Reading a Nanobody Interface on the Molybdopterin Synthase Sulfur Carrier Subunit, One Mutant at a Time

The target is the molybdopterin synthase sulfur carrier subunit from the Terrabacteria group, and its sequence is: MATIRIPTPMRRYTNGERLITVTAGTLAAAIADLDRRFPGVRERLLDGEGQLHRFVSVFVGEEDVRLLQGLETPVDEQTEISIIPAMAGGGH
The binder is a nanobody, numbered straight along the chain, and it starts as: DVQLVESGGGLVQAGGSLRVSCAASGRLSDILAFGWFRQAPGKEREFVAAITWRRGTTYYADSVKGRFTISRDSAKNTVYLQMNSLKPEDTAVYYCAAADTPNPRLLRLPGAYDYWGQGTQVTVSS

Predicted structure:
């Protein structure tokens, strides 16, 4: 099982949970598992073509998945997946 | 439920020094790191420095290494940024931010920080 860190703007879609345990394997499988448990979350992460939204970055550990295998990036049980919205935070 | 208040900004001559402070209050139990960011007019907010709360490990942007020092006072829940050898290009609004991760790659990204202060202006004249 892997862990996804949910950014504050998305916690309304995960019942306020900050850390969620999901299926290990690939990032795609982790997102599918997350959406199965919290329907609607997939649409916040993926566009209509099934790719990560331009305004969202996803890190597996310390690396942006766009520099790796994207949605096929391997995810293990010791790796934290972090969702980073481009316009998030309290500042403008 | 976490509040950050920056102070200590002002006008200083090039080559001078200034220390800015960030007082944290509220529900701090999940906060694992603090960062300083800065934003000049017309530019994006840029990473300056970060410190992990428990270990005190520090990280700096290349443009400030050797000149700026981030530190913390755990008893006062306060984070400091000592800025030495200031240059006109250091002129910006400086923002304190708090995150619930100690991951060093994420601490350089504004989106990783859930709580932000209102900023303090630092102006370096030539």
């Amino acid at each position: 099982m892997a862990t996804i860190r949910i950014p504050t703007p998305m916690r309304r879609y995960t019942n306020g949970e900050r850390l969620i345990t999901v299926t290990a394997g690939t990032l795609a499988a982790a997102i599918a598992d997350l959406d199965r448990r919290f329907p609607g979350v997939r649409e916040r992460l993926l566009d209509g073509e099934g790719q990560l939204h331009r305004f969202v970055s996803v890190f597996v550990g310390e690396e942006d998945v766009r520099l790796l295998q994207g949605l096929e990036t391997p995810v293990d049980e010791q790796t934290e997946i972090s969702i980073i919205p481009a316009m998030a935070g309290g500042g403008h | 439920d976490v509040q950050l208040v920056e102070s200590g900004g002002g006008l200083v001559q090039a080559g001078g020094s200034l220390r800015v402070s960030c007082a944290a209050s509220g529900r701090l139990s999940d906060i694992l790191a603090f960062g300083w960011f800065r934003q000049a007019p017309g530019k994006e907010r840029e990473f300056v420095a970060a410190i992990t709360w428990r270990r005190g490990t520090t990280y700096y942007a290349d443009s400030v290494k050797g000149r700026f020092t981030i530190s913390r006072d755990s008893a006062k829940n306060t984070v400091y940024l000592q800025m030495n050898s200031l240059k006109p290009e250091d002129t910006a609004v400086y923002y304190c931010a708090a995150a619930d991760t100690p991951n060093p790659r994420l601490l350089r990204l504004p989106g990783a920080y859930d709580y932000w202060g209102q900023g303090t202006q630092v102006t370096v004249s030539s």
Every structure and every effect on binding described here is computed by a structure prediction model, not measured.

1. The first mutant carries three changes in CDR3 of the binder: N103D, L106R and L109I. In the starting design, Asn103 hydrogen-bonds to the backbone of the target's Gly61 and packs against its Glu62, while Leu106 and Leu109 both rest on the target's Phe59 and Ile84. The mutant is expected to be a weaker binder, so the starting design remains the best design so far. The model gives no trustworthy placement for the new side chains. A plausible reason is charge: Asp103 would sit near the acidic Glu62, and Arg106 would bring a charge to a greasy patch. The three changes come together, so none can be blamed alone.

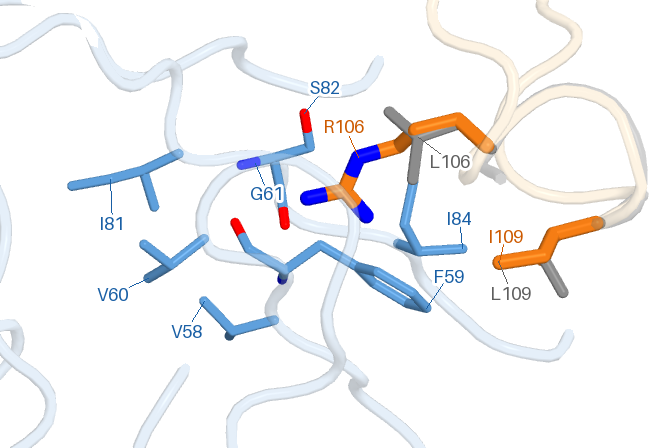
L106R and L109I laid onto the earlier design's pose, with old side chains in gray, new ones in orange and target residues, including Phe59 and Ile84, in blue. Here and below, any dashes link polar atoms that lie close in one sampled model; only those that persist from model to model count as bonds in the text.

2. Next come P104R, R105K and G111M, again in CDR3 and again on the starting design. Pro104 packs on the target's Glu62. Arg105 lies at the edge of Phe59, Glu62 and Glu63, and Gly111 only grazes Ile84, Pro85 and Ala88. This mutant, too, is predicted to be a weaker binder, and it is set aside. Its interface is not modelled reliably, so there are no new contacts to read. Charge does not explain the loss, since Arg104 and Lys105 are both positive beside acidic target residues. The bulk of Met111 is one possible cause, but nothing here isolates it.

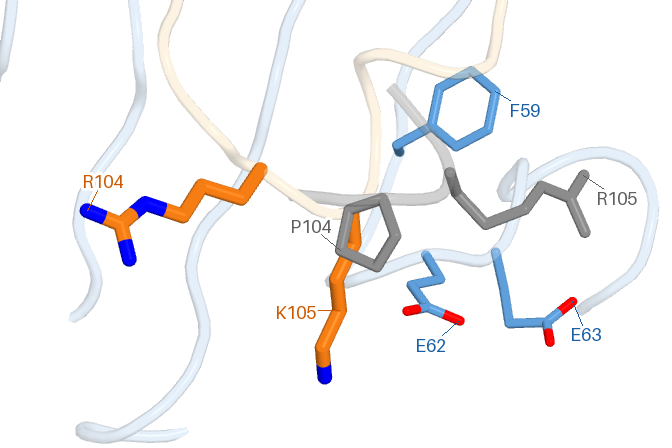
R105K and P104R beside the target's Phe59, Glu62 and Glu63.

3. Now a single change in CDR1, D30W. In the starting design, the binder's Asp30 makes only slight contact with the target's Arg18. The change is predicted to be harmless, with binding about the same, and the best design so far keeps Asp30. Trp30 does pack on Arg18. A broad aromatic ring can lie against an arginine side chain, but here that extra contact brings no clear predicted gain.

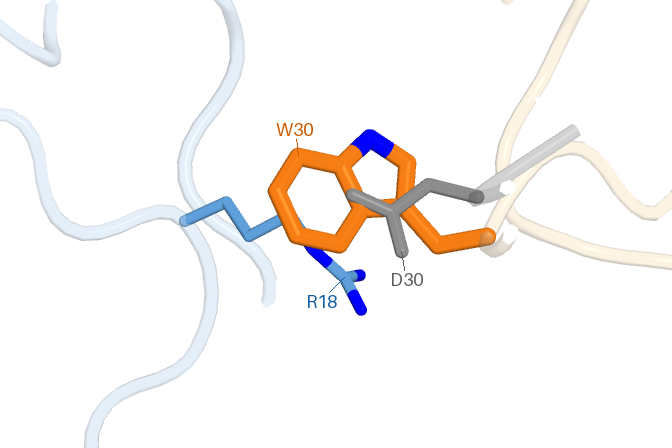
D30W next to the target's Arg18.

4. Back in CDR3, this mutant combines R105Q, L106S and G111A. The residues being replaced are Arg105, close to the target's Phe59, Glu62 and Glu63; Leu106, packed on Phe59 and Ile84; and Gly111, at the fringe of Ile84, Pro85 and Ala88. Together the changes are predicted to be harmful, and the starting design stays in front. The new pose is too uncertain to interpret. The likely cost is that Gln105 gives up a positive charge near two glutamates while Ser106 gives up a greasy surface, though the mutant cannot say which matters more.

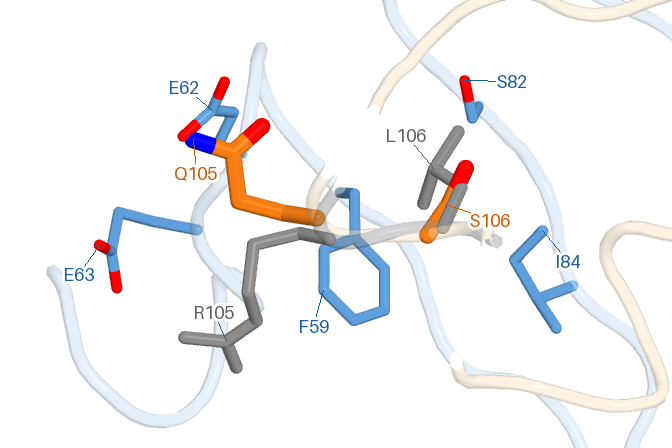
R105Q and L106S laid onto the earlier design's pose, with the target's Phe59, Glu62, Glu63, Ser82 and Ile84.

5. The fifth mutant has one change, T101K. Thr101, in the binder's CDR3, packs on the target's Arg5. The modelled effect on binding is close to nil, so the change is not carried forward. The contacts do shift: the backbone of Lys101 hydrogen-bonds to Arg5, and its side chain packs on Arg18. Elsewhere in the binder, Asn103 gains a hydrogen bond to the target's Ser82 and Asp114 packs on Thr8, but Asp100 loses its salt bridge with Arg5 and Asp114 loses its own with Arg11. A new positive charge among the target's arginines may offset what the longer side chain gains.

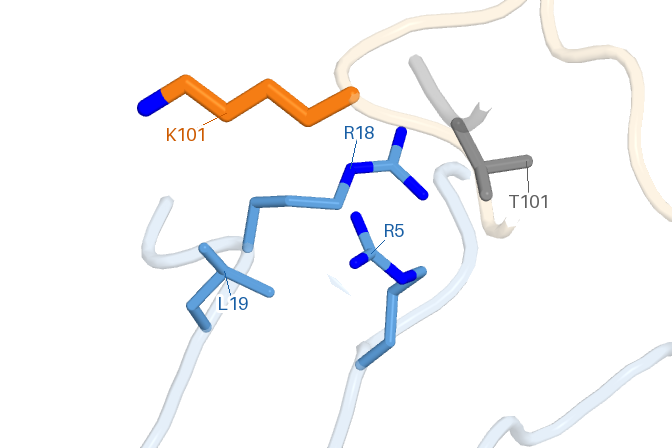
T101K, with the old binder laid onto the new pose, near the target's Arg5, Arg18 and Leu19.

6. Position 103 returns, this time alone, as N103Y. Asn103 still holds the backbone of the target's Gly61 and packs on Glu62. The change is predicted to be helpful, and N103Y becomes part of the best design so far. Tyr103 packs across Gly61, Glu62 and Glu80 and hydrogen-bonds to Glu80. The backbone of the binder's Arg105 also picks up a hydrogen bond to Glu62, while Asp100 no longer packs on Arg18. The probable reason is that tyrosine offers both a large surface and a polar hydroxyl, so it can cover more of this loop region than asparagine does.

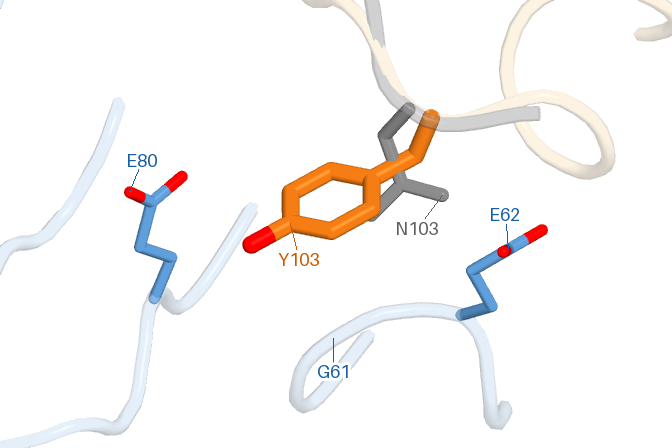
N103Y against the target's Gly61, Glu62 and Glu80.

7. With Tyr103 in place, D30W is tried again by itself. In this background the binder's Asp30 is better engaged than before: it packs on the target's Arg18 and forms a salt bridge with it. Even so, the swap is again predicted to be harmless, neither better nor worse, and Asp30 stays in the best design so far. Trp30 packs on Arg18 without the salt bridge. Aromatic packing seems to make up for the lost charge pair.

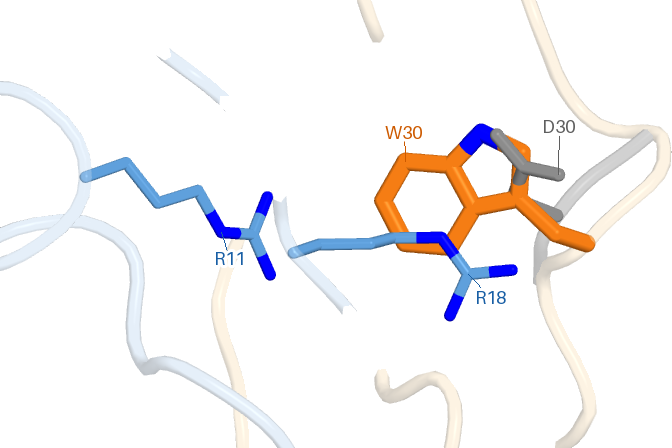
D30W in the Tyr103 background, with the target's Arg11 and Arg18.

8. This mutant joins D30W to two more changes, T57S in CDR2 and D100E in CDR3. Asp30 packs on and pairs with the target's Arg18, Thr57 has no steady contact with the target, and Asp100 has a backbone hydrogen bond to Arg5 and a salt bridge with Arg18. The trio is expected to be a stronger binder, and all three changes are carried forward. Trp30 packs on Arg18, Ser57 still touches nothing steadily, and Glu100 keeps its backbone bond while its acid now pairs with both Arg11 and Arg18. Since D30W alone made no difference in this background, the longer acid at 100 is a reasonable candidate for the gain, though it is not tested alone.

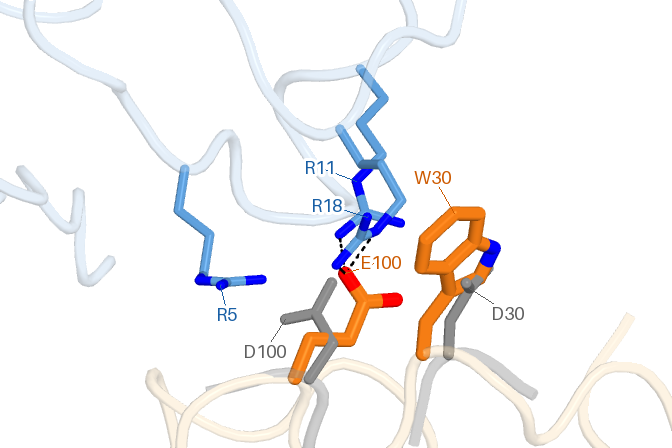
D100E and D30W among the target's Arg5, Arg11 and Arg18.

9. Two neighbouring CDR3 residues change here: Y103W and R105K. Tyr103 packs on the target's Glu62 and hydrogen-bonds to Glu80. Arg105 packs on Glu62, holds it with a backbone hydrogen bond, and forms a salt bridge with Glu63. The pair is predicted to be harmless, and the best design so far keeps Tyr103 and Arg105. Trp103 packs on Gly61 and Glu62 and still hydrogen-bonds to Glu80, while Lys105 repeats every contact of the arginine. The swaps preserve an aromatic ring at one position and a positive charge at the other, which probably accounts for the small effect.

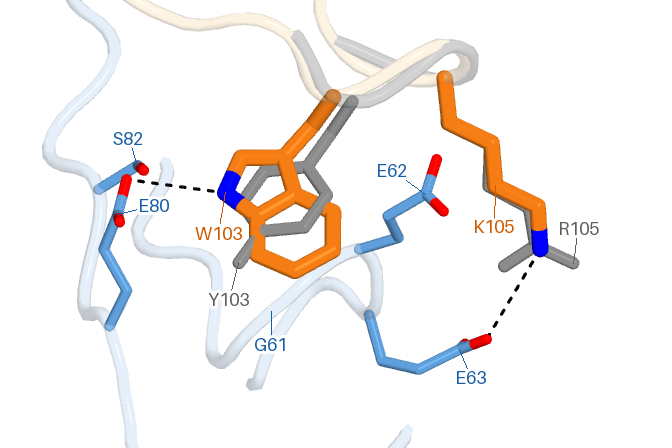
Y103W and R105K with the target's Gly61, Glu62, Glu63, Glu80 and Ser82.

10. The next mutant brings together L32K in CDR1 and P104N in CDR3. Leu32 has no steady contact with the target, and Pro104 only brushes Glu62. The combination is predicted to be helpful, and both changes join the best design so far. Directly, little changes: Lys32 still makes no steady contact, and Asn104 only brushes Glu62. Nearby, the binder's Pro102 now packs on the target's Glu80, and Tyr103 trades its bond with the Glu80 side chain for one with the Glu80 backbone. Asp114 loses its packing on Thr8 and its hydrogen bond to that residue's backbone. These mixed shifts do not clearly explain the gain, and the two changes are not separated.

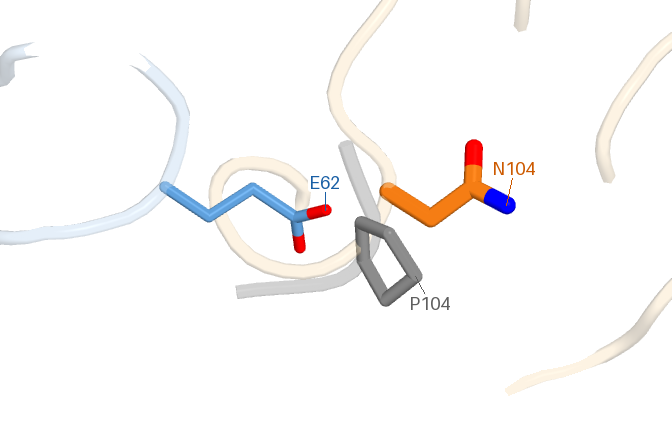
P104N beside the target's Glu62.

11. Now W30D, P102V and Y103N are combined. In the best design so far, the binder's Trp30 packs on the target's Arg18 and Pro102 packs on Glu80. Tyr103 covers Gly61, Glu62 and Glu80 and bonds to the Glu80 backbone. The result is a large predicted loss, and the mutant is dropped. No dependable pose comes out of the model. Losing the aromatic surface at 103 is a likely contributor, since the same tyrosine was predicted to help when it came in alone, but the share of each change remains unknown.

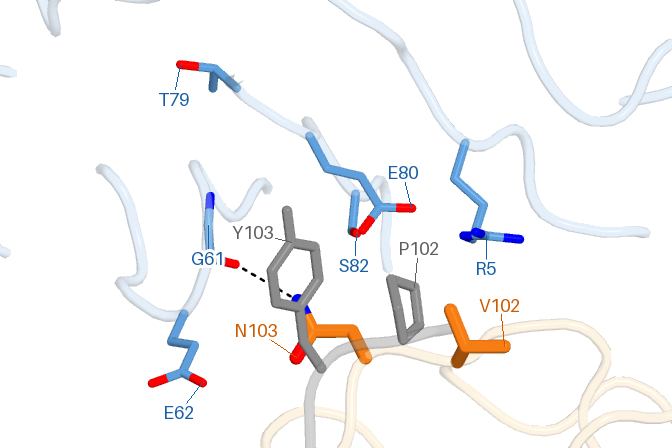
Y103N and P102V, with target residues including Gly61, Glu62 and Glu80.

12. Three further CDR3 changes follow: N104K, L106F and G111L. Asn104 has slight contact with the target's Glu62, Leu106 packs on Phe59 and Glu62, and Gly111 sits lightly against Ile84 and Pro85. The mutant is expected to be a much weaker binder, and the best design so far is unchanged. Its contacts cannot be placed with confidence. Phe106 is as greasy as leucine, so polarity is not the problem there. Added size at 106 and 111 may crowd the site, but that remains a guess for a bundle of three.

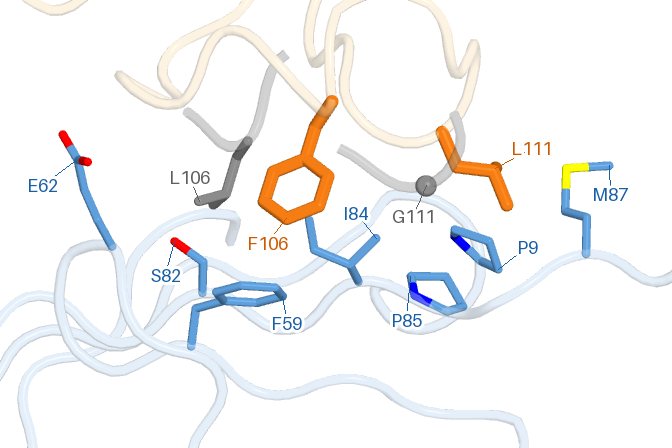
L106F and G111L around target residues including Phe59, Ile84 and Pro85.

13. A single change tests the arginine in CDR3: R105H. Arg105 packs on the target's Glu62, bonds to it through its backbone, and forms salt bridges with both Glu62 and Glu63. The change is predicted to be severely harmful, and Arg105 stays. His105 packs on Phe59 and Glu62, and its side chain hydrogen-bonds to the Glu62 backbone, but both salt bridges are gone. Histidine is shorter and often uncharged, so it is probably a poor stand-in beside two acids.

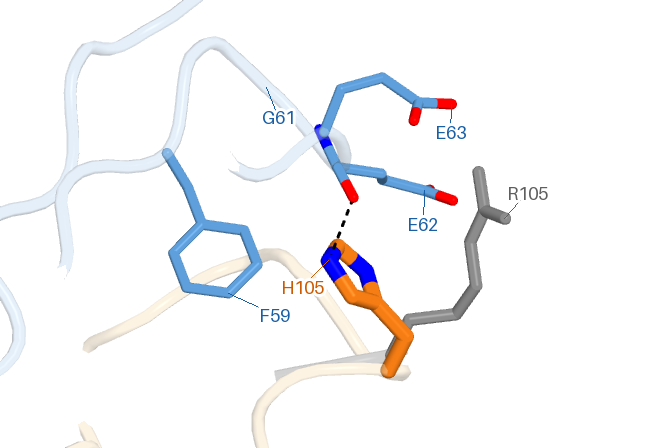
R105H with the target's Phe59, Gly61, Glu62 and Glu63.

14. Here W30D and E100D appear with Y103R. The binder's Trp30 packs on the target's Arg18. Glu100 also packs there and forms salt bridges with Arg5, Arg11 and Arg18, while Tyr103 lies over Gly61, Glu62 and Glu80 and bonds to the Glu80 backbone. Binding is predicted to fall far below that of the best design so far, which stands. The new arrangement is not resolved with any certainty. Asp30 and Asp100 both belonged to an earlier best design, so Arg103 draws suspicion. Its charge should suit the nearby glutamates, which suggests that the lost aromatic surface matters more.

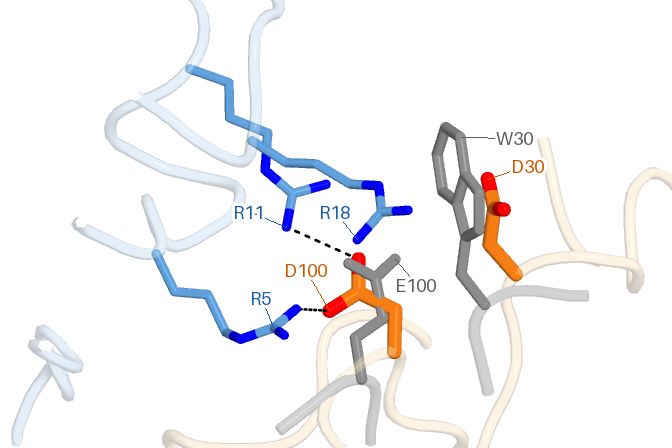
E100D and W30D among the target's Arg5, Arg11 and Arg18.

15. At the end of CDR3 comes one change, Y115W. Tyr115 makes only marginal contact with the target's Arg11. The mutant is expected to be a weaker binder, and Tyr115 is kept. Trp115 touches Arg11 just as lightly, so the differences lie elsewhere. Glu100 packs on Arg5 and Asp114 bonds to the Thr8 backbone, but Pro102 and Tyr103 lose their packing on Glu80, and Tyr103 loses its backbone bond there. The larger ring may disturb the loop.

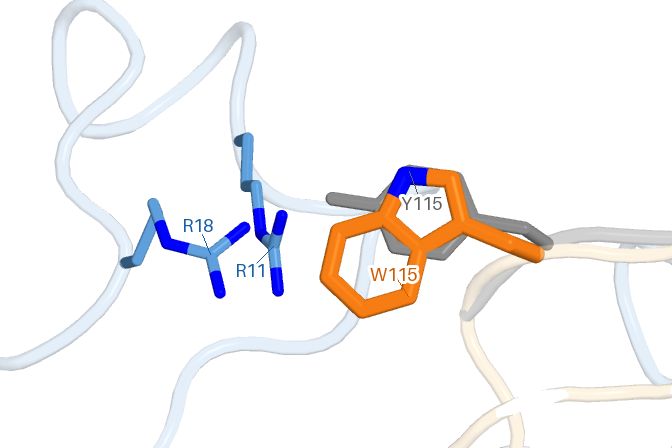
Y115W near the target's Arg11 and Arg18.

16. This mutant combines W30Y, P102W and N104V. Trp30 packs on the target's Arg18, Pro102 packs on Glu80, and Asn104 lightly meets Glu62. A large loss is predicted, and none of the changes is kept. Tyr30 still packs on Arg18, and the backbone of Val104 bonds to Glu62. Leu106 gains packing on Ile84, and Asp114 bonds to the Thr8 backbone. Trp102, however, finds no steady contact, and Tyr103 loses its bond to the Glu80 backbone. Tryptophan may simply be too large for the proline's place, though the bundle leaves this open.

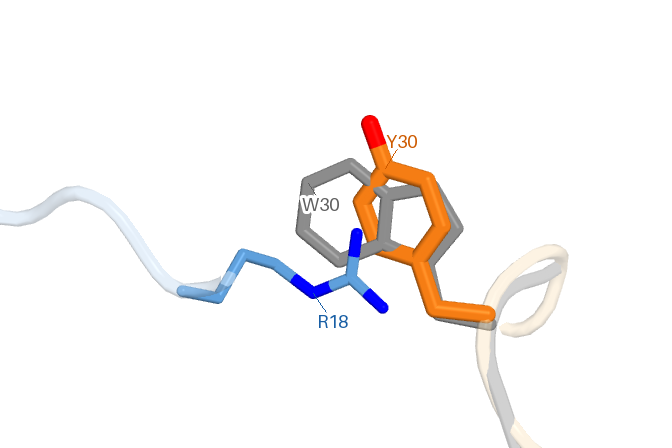
W30Y beside the target's Arg18.

17. Arg105 is tested once more, now as R105F. As before, it packs on the target's Glu62, bonds to it through its backbone, and pairs with Glu62 and Glu63. The single change is predicted to be very harmful, and the arginine remains. Phe105 packs on Phe59 and Glu62, and Leu106 gains contact with Ile84. Against that, the salt bridges and backbone bond at 105 vanish, Glu100 loses its pairing with Arg5, Pro102 leaves Glu80, and Tyr103 leaves Gly61. A greasy ring cannot replace a positive charge beside two glutamates, which is the likeliest reason.

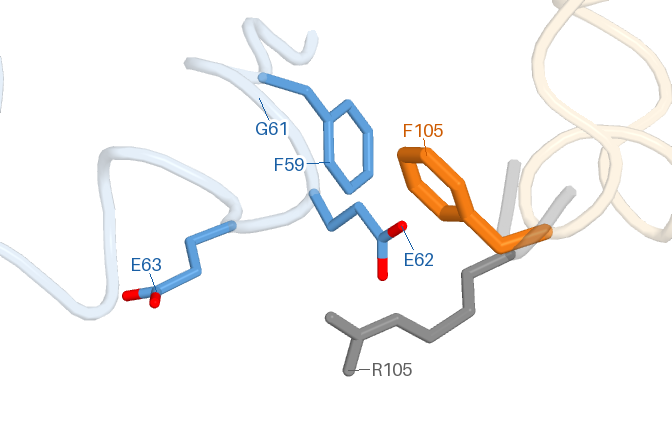
R105F with the target's Phe59, Gly61, Glu62 and Glu63.

18. Finally, three changes toward the end of CDR3: R108Y, D114A and Y115S. Arg108 has no steady contact with the target. Asp114 hydrogen-bonds to Thr8 through both backbone and side chain and forms a salt bridge with Arg11, which Tyr115 barely reaches. The mutant is expected to be a stronger binder, and it becomes the best design so far. Ala114 keeps only the backbone bond to Thr8, Tyr108 and Ser115 make no steady contact, and Glu100 no longer packs on Arg18. On paper this is a net loss of contacts, so they do not explain the gain, nor can it be assigned to one change.

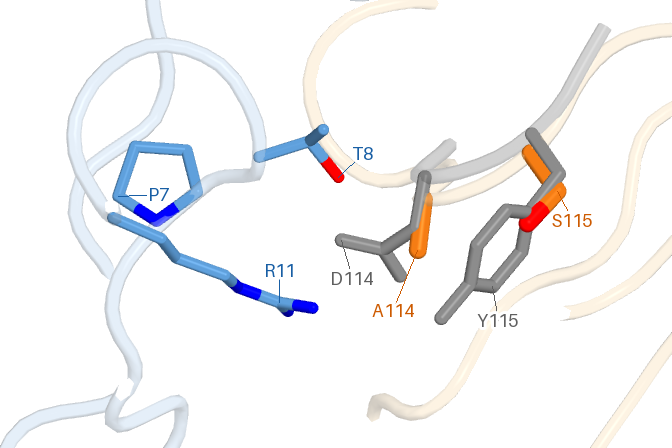
D114A and Y115S near the target's Pro7, Thr8 and Arg11.

That last mutant is the overall best, with a confidently modelled interface and a large predicted gain over the start. Its sequence is: DVQLVESGGGLVQAGGSLRVSCAASGRLSWIKAFGWFRQAPGKEREFVAAITWRRGSTYYADSVKGRFTISRDSAKNTVYLQMNSLKPEDTAVYYCAAAETPYNRLLYLPGAYASWGQGTQVTVSS

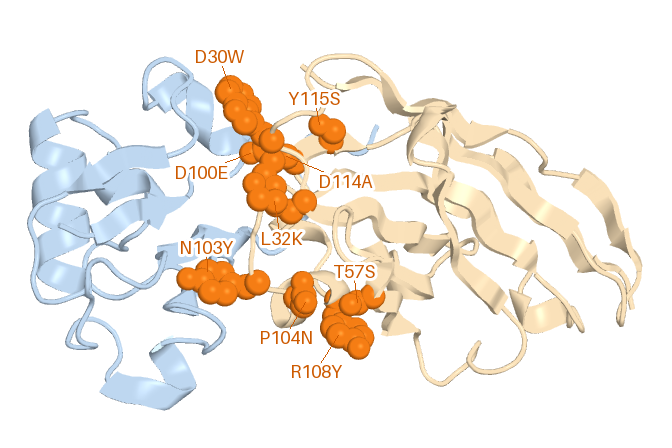
The whole final complex, with the target in pale blue, the binder in pale orange, and the side chains that differ from the start as orange spheres.

So what does this target want from a binder? The predictions favor a CDR3 that matches its charges. Position 105 gives the clearest lesson: keep arginine beside Glu62 and Glu63, and avoid histidine or phenylalanine. Lysine looks acceptable when an aromatic sits at 103. At 103, tyrosine is favored over asparagine for covering Gly61, Glu62 and Glu80. Tryptophan seems tolerated, while aspartate and arginine appear only in losing combinations.

Facing Arg5, Arg11 and Arg18, position 100 suits an acid, and glutamate may do better than aspartate, though it was never tested alone. Position 30 is more forgiving, since aspartate and tryptophan are predicted to be equivalent there. Leucines at 106 and 109 suit the greasy patch of Phe59 and Ile84. Arginine, serine and phenylalanine at 106 all come with predicted losses, but always in company. The same caution applies to replacing Gly111 or Pro102.

At 115, tryptophan is best avoided. An acid at 114 appears dispensable, at least alongside Tyr108 and Ser115, as long as the backbone bond to Thr8 remains. And as the tenth and eighteenth mutants show, a predicted gain does not always come with an obvious new contact.